Fitting an antibody to an arginine-rich regulator surface

One loop arginine stands out on this AfsR/SARP family transcriptional regulator from Micromonosporaceae: the starting antibody Fv meets it with tyrosines from both chains and aspartates from the heavy chain. All structures here are computed, and changes in binding reflect how a prediction rates each variant's interface, with nothing measured.

Target: MTVQFRVLGPPEVVRNGRVVPLGGPKQQALLALFLLRPNRFVAAGWLVDALWDARPPASAQTTLRTYVAGLRRAVEPQRSHREPARVLRSHPRGYELRVDADAVDADGVLGG

Starting Fv: VH: EVQLVESGGGLVKPGGSLKLSCAASGFTFSRYYMSWVRQTPEKRLEWVAMIYDDGSYKYYPDSVKGRFTISRDNAKNTLYLQMSSLRSEDTAMYYCARVDEEMTFDYWGQGTLVTVSS VL: DIQMTQSPASQSASLGESVTITCLASQTVDDAVAWYQQKPGKSPQLLIYAASHLYDGVPSRFSGSGSGTKFSFKISSLQAEDFVSYYCQQDLTAPFTFGGGTKLEIK

Modelled complex:
Amino acid sequence: MTVQFRVLGPPEVVRNGRVVPLGGPKQQALLALFLLRPNRFVAAGWLVDALWDARPPASAQTTLRTYVAGLRRAVEPQRSHREPARVLRSHPRGYELRVDADAVDADGVLGG
Amino acid sequence: EVQLVESGGGLVKPGGSLKLSCAASGFTFSRYYMSWVRQTPEKRLEWVAMIYDDGSYKYYPDSVKGRFTISRDNAKNTLYLQMSSLRSEDTAMYYCARVDEEMTFDYWGQGTLVTVSS
Amino acid sequence: DIQMTQSPASQSASLGESVTITCLASQTVDDAVAWYQQKPGKSPQLLIYAASHLYDGVPSRFSGSGSGTKFSFKISSLQAEDFVSYYCQQDLTAPFTFGGGTKLEIK
Repeated sequence: MTVQFRVLGPPEVVRNGRVVPLGGPKQQALLALFLLRPNRFVAAGWLVDALWDARPPASAQTTLRTYVAGLRRAVEPQRSHREPARVLRSHPRGYELRVDADAVDADGVLGG
Repeated sequence: EVQLVESGGGLVKPGGSLKLSCAASGFTFSRYYMSWVRQTPEKRLEWVAMIYDDGSYKYYPDSVKGRFTISRDNAKNTLYLQMSSLRSEDTAMYYCARVDEEMTFDYWGQGTLVTVSS
Repeated sequence: DIQMTQSPASQSASLGESVTITCLASQTVDDAVAWYQQKPGKSPQLLIYAASHLYDGVPSRFSGSGSGTKFSFKISSLQAEDFVSYYCQQDLTAPFTFGGGTKLEIK
């Protein structure tokens, strides 16, 4: 299974040559935030502040977990229910999006 | 059924070493993070070590850092804890635990007892 | 390190009653709190993750709530098997610390 990221215009996950739906604008923004720092730790607190312009609702952390679960389904649809993700990995206080060197299309701005 | 079976516990003198093993079955071991958690005689639960599915990250509390090493052999479905420079406060029941994507310990073994005594 | 202060240390209750156990975190742990049950002579078992989500197969009489620094765990309509020990844990950051435990006793 081949997963690619398109970064010109709204960010997209492309799996086996097909665009995978990501849901609404916040989920698309979450993917964009991870693609700003590929293969690096991204703090959950920073993601929350960025997604809600530093004015998060009380449910922001729970909503972030839901959005992360949605992205995980897009990039690893065959992963078991509780199995730790290998592409969008959990760390203490945050996450890491694993991006292979050629997983961004030719028009992407991401460095390897 | 998920099964985690610890072994290698026993009586050891202060300053000594001991290596614990945990045999895993009933799930794809190489896809899960794993952890060691201990329970003291006073019934306090203390996290001891965590290792990622591919071994890429290992975490320890300061109380054991430099003395304990977590490792895994995914070909053998086995988790290890190498303990050295053991102290009396390391006396505990040591549990092997599976770590899920929410960083919670969703399955635990039955434990192996380590006693550090003169 | 994040300290988890769990109260009460012990609680008596009768069958069919409800009980609430509290954990206070020394700094925010967002919603990253799990609750475990431990029967005598057995290892802990996960009941609740992310403060309020029931683990698979856990009866609905168990519930959790809270965010930030204050967390509650409730058992509704207590059954005989519920009179055991319970622990909270923060899993936001290492070291992943546990509360001191609560022993629930039948009265």

That arginine is Arg82. Target residues carry no prefix, while H: and L: mark the antibody's heavy and light chains, each numbered sequentially. Every candidate is made from, and compared with, the best design so far.

1. What happens with H:Y33P and L:A50V, where the tyrosine rests on Pro84 and the alanine grazes Arg65? Predicted affinity is lower, and the starting design stays. Proline still meets Pro84 and valine packs against Arg65, but H:Ser30 loses its backbone hydrogen bond to Arg86 and H:Tyr32 leaves Arg82. Proline may distort CDR-H1.

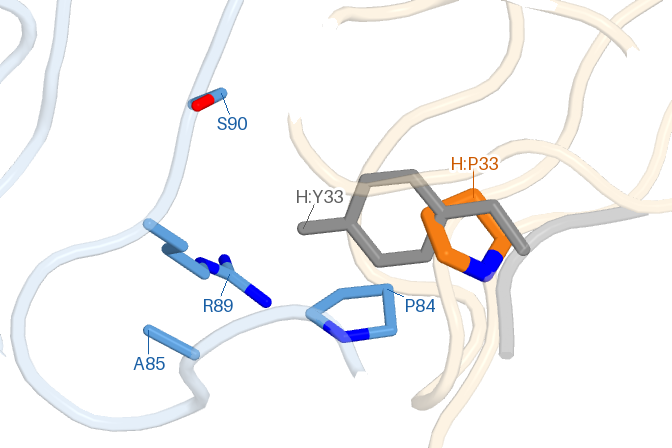
H:Y33P near Pro84 and Ser90, with the old side chain gray, the new one orange and target residues blue. Each close-up shows one of several predicted models, with close polar atoms joined by dashes; the description keeps to bonds found in a majority of the models.

2. How do L:Y49W, L:A50F and L:T93W fare, replacing a framework tyrosine against Arg82, the alanine near Arg65 and a threonine hydrogen-bonded to Arg93? They give far lower predicted affinity and are dropped. No reliable pose emerges, so crowding by the larger rings is only a guess.

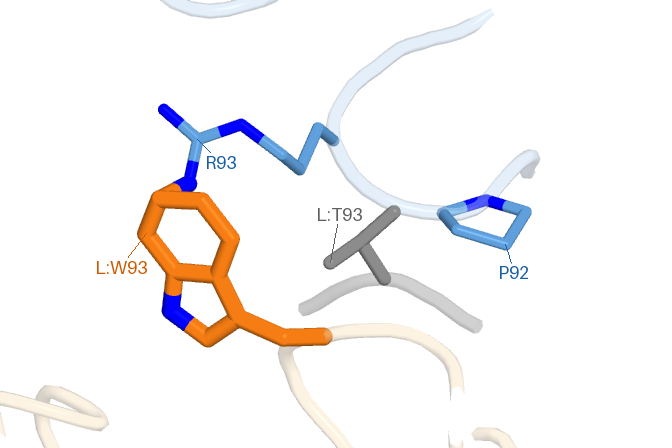
L:T93W beside Pro92 and Arg93.

3. What of H:Y33W, at the tyrosine on Pro84, together with L:L92F, at a CDR-L3 leucine that lies against Arg93 and bonds to its backbone? Predicted affinity is higher, and both substitutions are kept. Tryptophan covers Ser90 as well as Pro84, while phenylalanine preserves the Arg93 contacts. H:Glu101 gains contacts with Arg72, Pro84 and Ala85 but loses its salt bridge to Arg79. The broader indole may fill this patch better, though either substitution could be responsible.

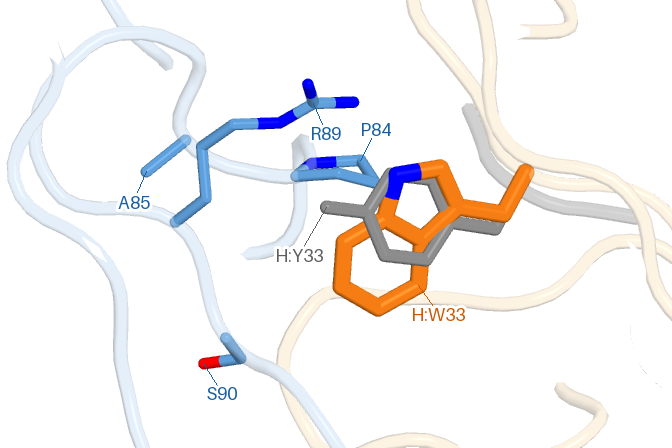
H:Y33W with Pro84, Ala85, Arg89 and Ser90.

4. H:Tyr32 touches Glu83 and Pro84, H:Asp53 pairs with Arg86 and Arg89, and L:Tyr49 leans on Arg82, so what follows from H:Y32I, H:D53T and L:Y49A? Much lower predicted affinity rules this candidate out. Its placement is uncertain, but removing aromatic surface and a complementary charge together is plausibly costly.

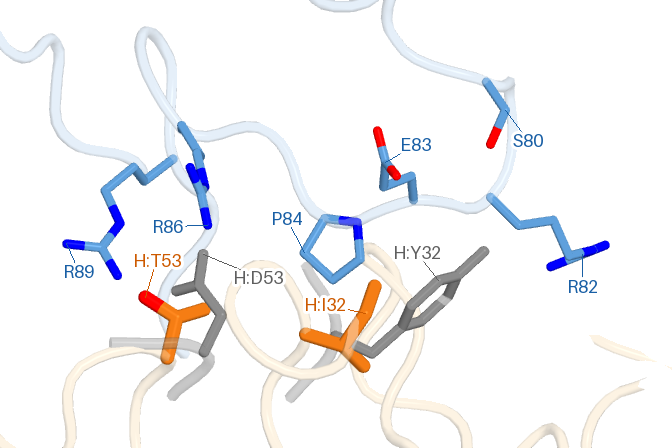
H:Y32I and H:D53T laid onto the earlier pose, near Glu83, Pro84, Arg86 and Arg89.

5. How does CDR-H3 take H:M103Q and H:D106M, when the methionine lies across Ser90, His91 and Pro92 and the aspartate now only brushes Arg82? Predicted affinity is far lower, and neither is retained. The complex cannot be modelled with confidence; perhaps a polar amide is poorly suited to the patch that methionine covered.

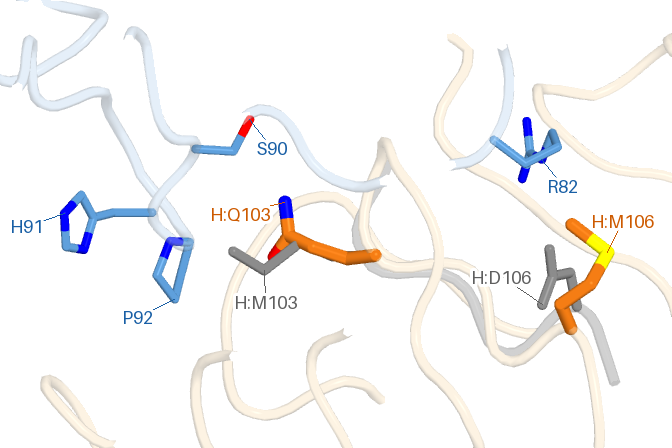
H:M103Q and H:D106M with Arg82, Ser90, His91 and Pro92.

6. In CDR-H2, H:Tyr52 packs against Arg89 and His91 and hydrogen-bonds to His91 and the Ser90 backbone, while L:Asp30 bonds to Gln61. What would H:Y52W with L:D30P do? The pair is rejected, with much lower predicted affinity and no dependable pose. Tryptophan lacks the tyrosine's hydroxyl and proline's side chain cannot hydrogen-bond, so either may be at fault.

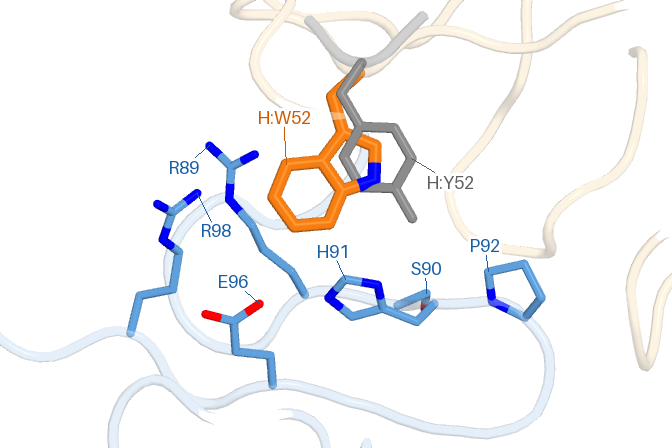
H:Y52W near Arg89, Ser90 and His91.

7. And if that tyrosine changes through H:Y52G, while H:Y57T replaces a ring that touches His91 and bonds to Glu96? Predicted affinity is lower, so both tyrosines remain. Neither new residue holds a lasting contact, and H:Trp33 shifts from Pro84 toward His91 and Pro92, possibly making up for part of the loss.

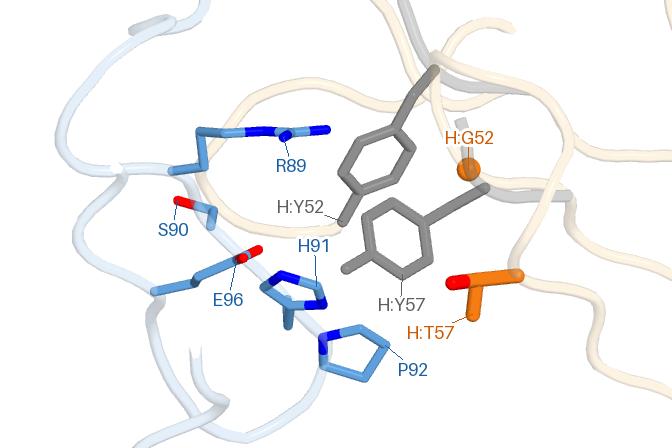
H:Y52G and H:Y57T with Ser90, His91 and Glu96.

8. Where do H:Y52E and L:F92Q lead, exchanging the ring on Arg89 and His91 for an acid and the ring on Arg93 for an amide? They lead to far lower predicted affinity and are discarded. With no trustworthy structure, we can only suspect that a charge suited to Arg89 does not make up for the missing rings.

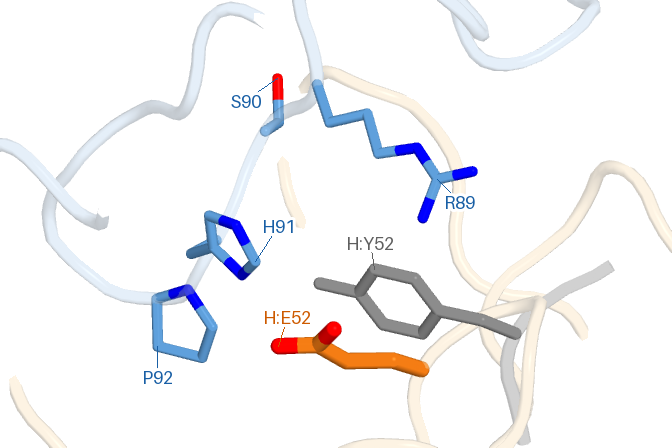
H:Y52E beside Arg89, Ser90, His91 and Pro92.

9. What should we expect from H:Y32W and L:T93D, at the tyrosine on Glu83 and Pro84 and the threonine bonded to Arg93? This candidate has higher predicted affinity and becomes the best design so far. Tryptophan keeps the old contacts and reaches Arg82, aspartate forms a salt bridge with Arg93, and H:Thr104 gains a hydrogen bond to Arg82. Wider packing and charge pairing may both contribute.

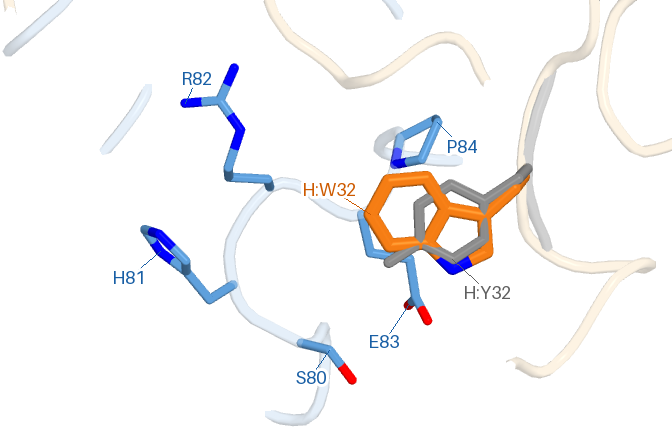
H:Y32W with Arg82, Glu83 and Pro84.

10. With H:Trp33 covering Pro84 and Ser90, and L:Asp31 paired with Arg65, what comes of H:W33D and L:D31L? Predicted affinity is about the same, and the pair is not adopted. The new aspartate touches Pro84 and pairs with Arg89, which H:Asp54 and H:Ser56 release. Leucine gives up Arg65 for packing against Gln61 and Thr62. Gains and losses appear to cancel.

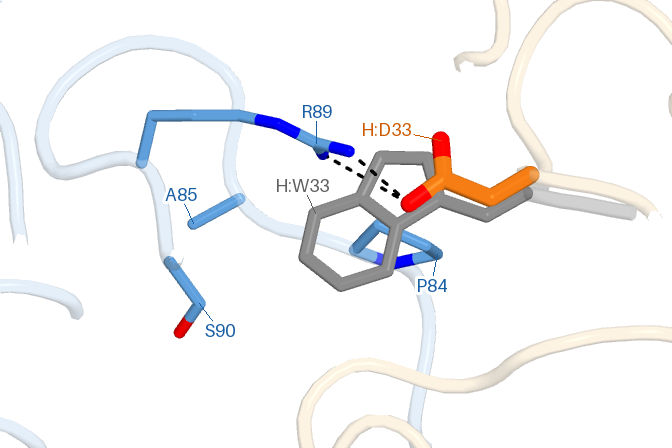
H:W33D near Pro84, Arg89 and Ser90.

11. H:Glu101 pairs with Arg72, rests on Pro84 and hydrogen-bonds to Arg82, Ala85 and Ser90; H:Glu102 and L:Asp31 both pair with Arg65. How do H:E101I, H:E102D and L:D31E compare? There is little change in predicted affinity, so the design stays as it is. Isoleucine keeps the backbone bond to Arg82 and nestles among Arg72, Arg82, Pro84 and Ala85. H:Asp102 turns to Arg82 and L:Glu31 to Thr62. These contacts may offset the lost salt bridges.

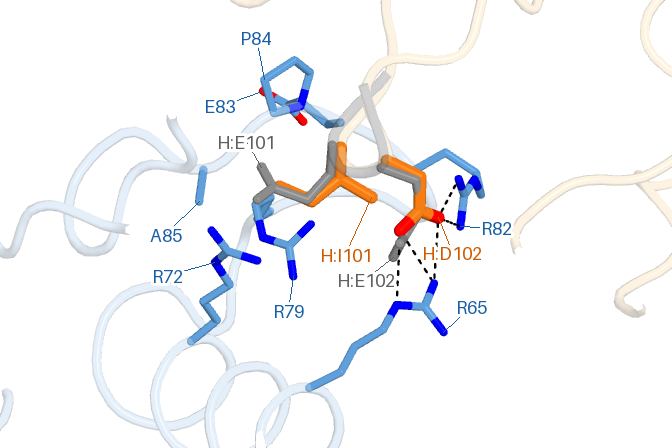
H:E101I and H:E102D with Arg65, Arg72, Arg82 and Pro84.

12. What about H:S56G, H:Y57W and H:D100L, given that the serine bonds to Arg89, the tyrosine meets Arg89, His91 and Glu96, and the aspartate pairs with Arg82? Predicted affinity is much lower, and none carries forward. Tryptophan retains His91 and Glu96, but glycine loses Arg89 and leucine touches Arg82 without balancing its charge. H:Trp32 and H:Thr104 also let go of Arg82, suggesting that the aspartate helps organize this cluster.

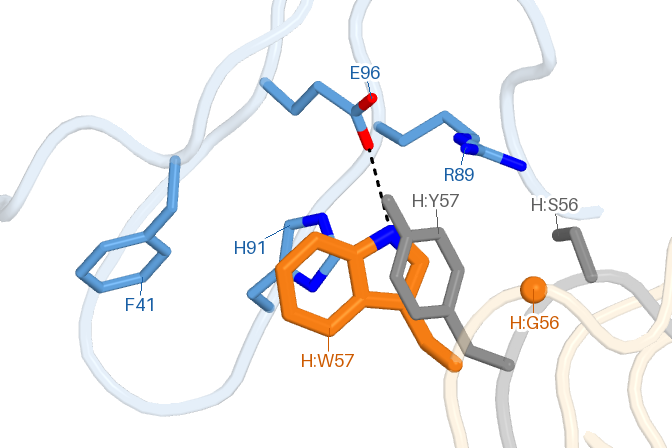
H:Y57W and H:S56G near Arg89, His91 and Glu96.

13. How does the light chain respond to L:D31E and L:A94R, at the aspartate paired with Arg65 and an alanine just within reach of Pro92? Predicted affinity hardly moves, and both are set aside. Glutamate keeps the salt bridge and arginine lies against Pro92, but H:Tyr59 loses His91 and Pro92. One contact seems to be traded for another.

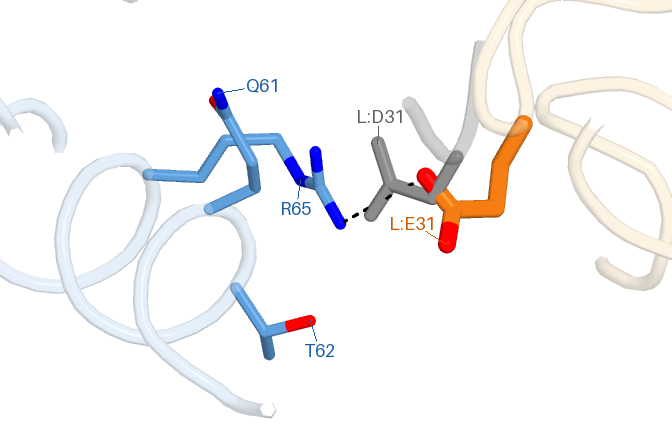
L:D31E with Gln61, Thr62 and Arg65.

14. H:Lys58 has no consistent target contact, H:Glu101 pairs with Arg72 beside Pro84, and H:Met103 spans Ser90 to Pro92. What do H:K58I, H:E101I and H:M103F bring? They bring higher predicted affinity, and all are kept. H:Ile58 stays off the target, H:Ile101 packs as in candidate 11, and phenylalanine covers the methionine's patch. A rigid ring may fit there better, but no substitution is isolated, and the contacts alone do not explain the gain.

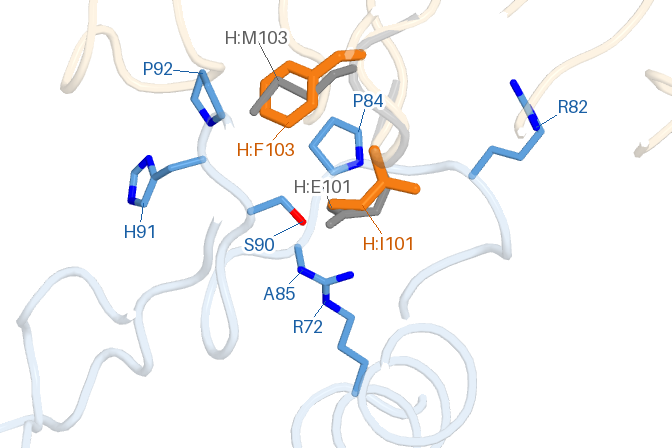
H:E101I and H:M103F with Arg72, Arg82, Pro84, His91 and Pro92.

15. What results from H:R31S, H:Y52L and H:V99I, where the arginine touches Glu83, the tyrosine bonds to Ser90 and His91, and the valine skims Pro84? Predicted affinity is far lower, and the substitutions are dropped. The pose is too uncertain to interpret, though leucine's inability to make the tyrosine's hydrogen bonds is a plausible cause.

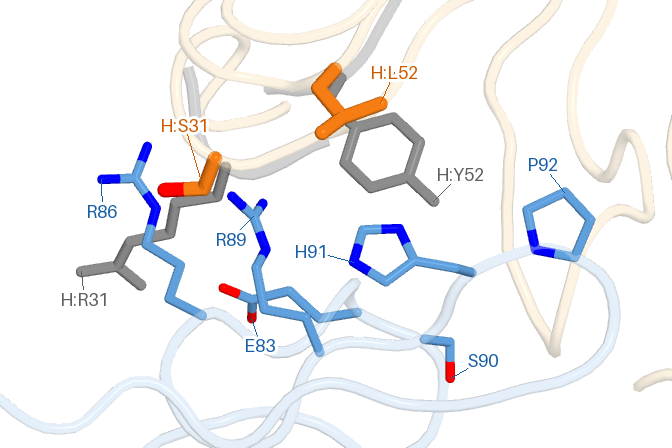
H:Y52L and H:R31S laid onto the earlier pose, near Glu83, Ser90 and His91.

The best design overall is candidate 14, with a confidently modelled interface and far higher predicted affinity than the start. It carries H:Y32W, H:Y33W, H:K58I, H:E101I, H:M103F, L:L92F and L:T93D.

Final Fv: VH: EVQLVESGGGLVKPGGSLKLSCAASGFTFSRWWMSWVRQTPEKRLEWVAMIYDDGSYIYYPDSVKGRFTISRDNAKNTLYLQMSSLRSEDTAMYYCARVDIEFTFDYWGQGTLVTVSS VL: DIQMTQSPASQSASLGESVTITCLASQTVDDAVAWYQQKPGKSPQLLIYAASHLYDGVPSRFSGSGSGTKFSFKISSLQAEDFVSYYCQQDFDAPFTFGGGTKLEIK

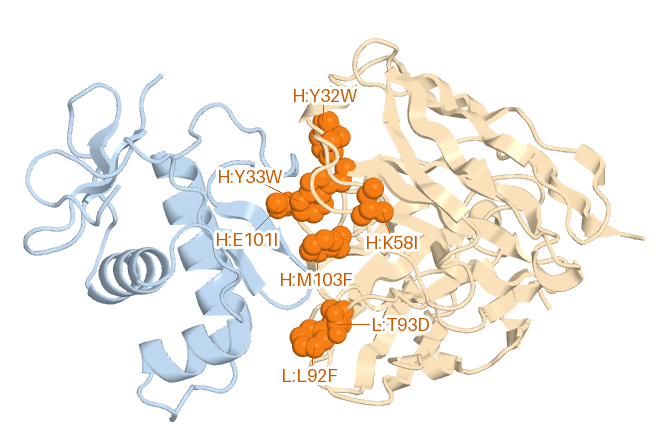
The final complex, with the target pale blue, the antibody pale orange and side chains that differ from the start as orange spheres.

What, then, does this target want? The predictions favor broad aromatic side chains over its loops and adjoining strand: tryptophans at H:32 and H:33 around Pro84, phenylalanine at H:103 over Ser90 to Pro92, and phenylalanine at L:92 against Arg93. They favor keeping H:Tyr52, with its bonds to Ser90 and His91, since every candidate replacing it has lower predicted affinity. They also favor acids facing the arginines, especially H:Asp100 at Arg82 and H:Asp53 at Arg86 and Arg89. L:Asp93 belongs to the favored set too, although it only packs against Arg93 in the final model.

Not every acid appears necessary, as H:101 accepts isoleucine and L:31 tolerates leucine. The predictions argue against proline at H:33, polar replacement of H:103, piling large rings onto L:49, L:50 and L:93 together, and stripping rings or charge from around Arg82. Because substitutions always come in groups, each single-position preference remains an inference.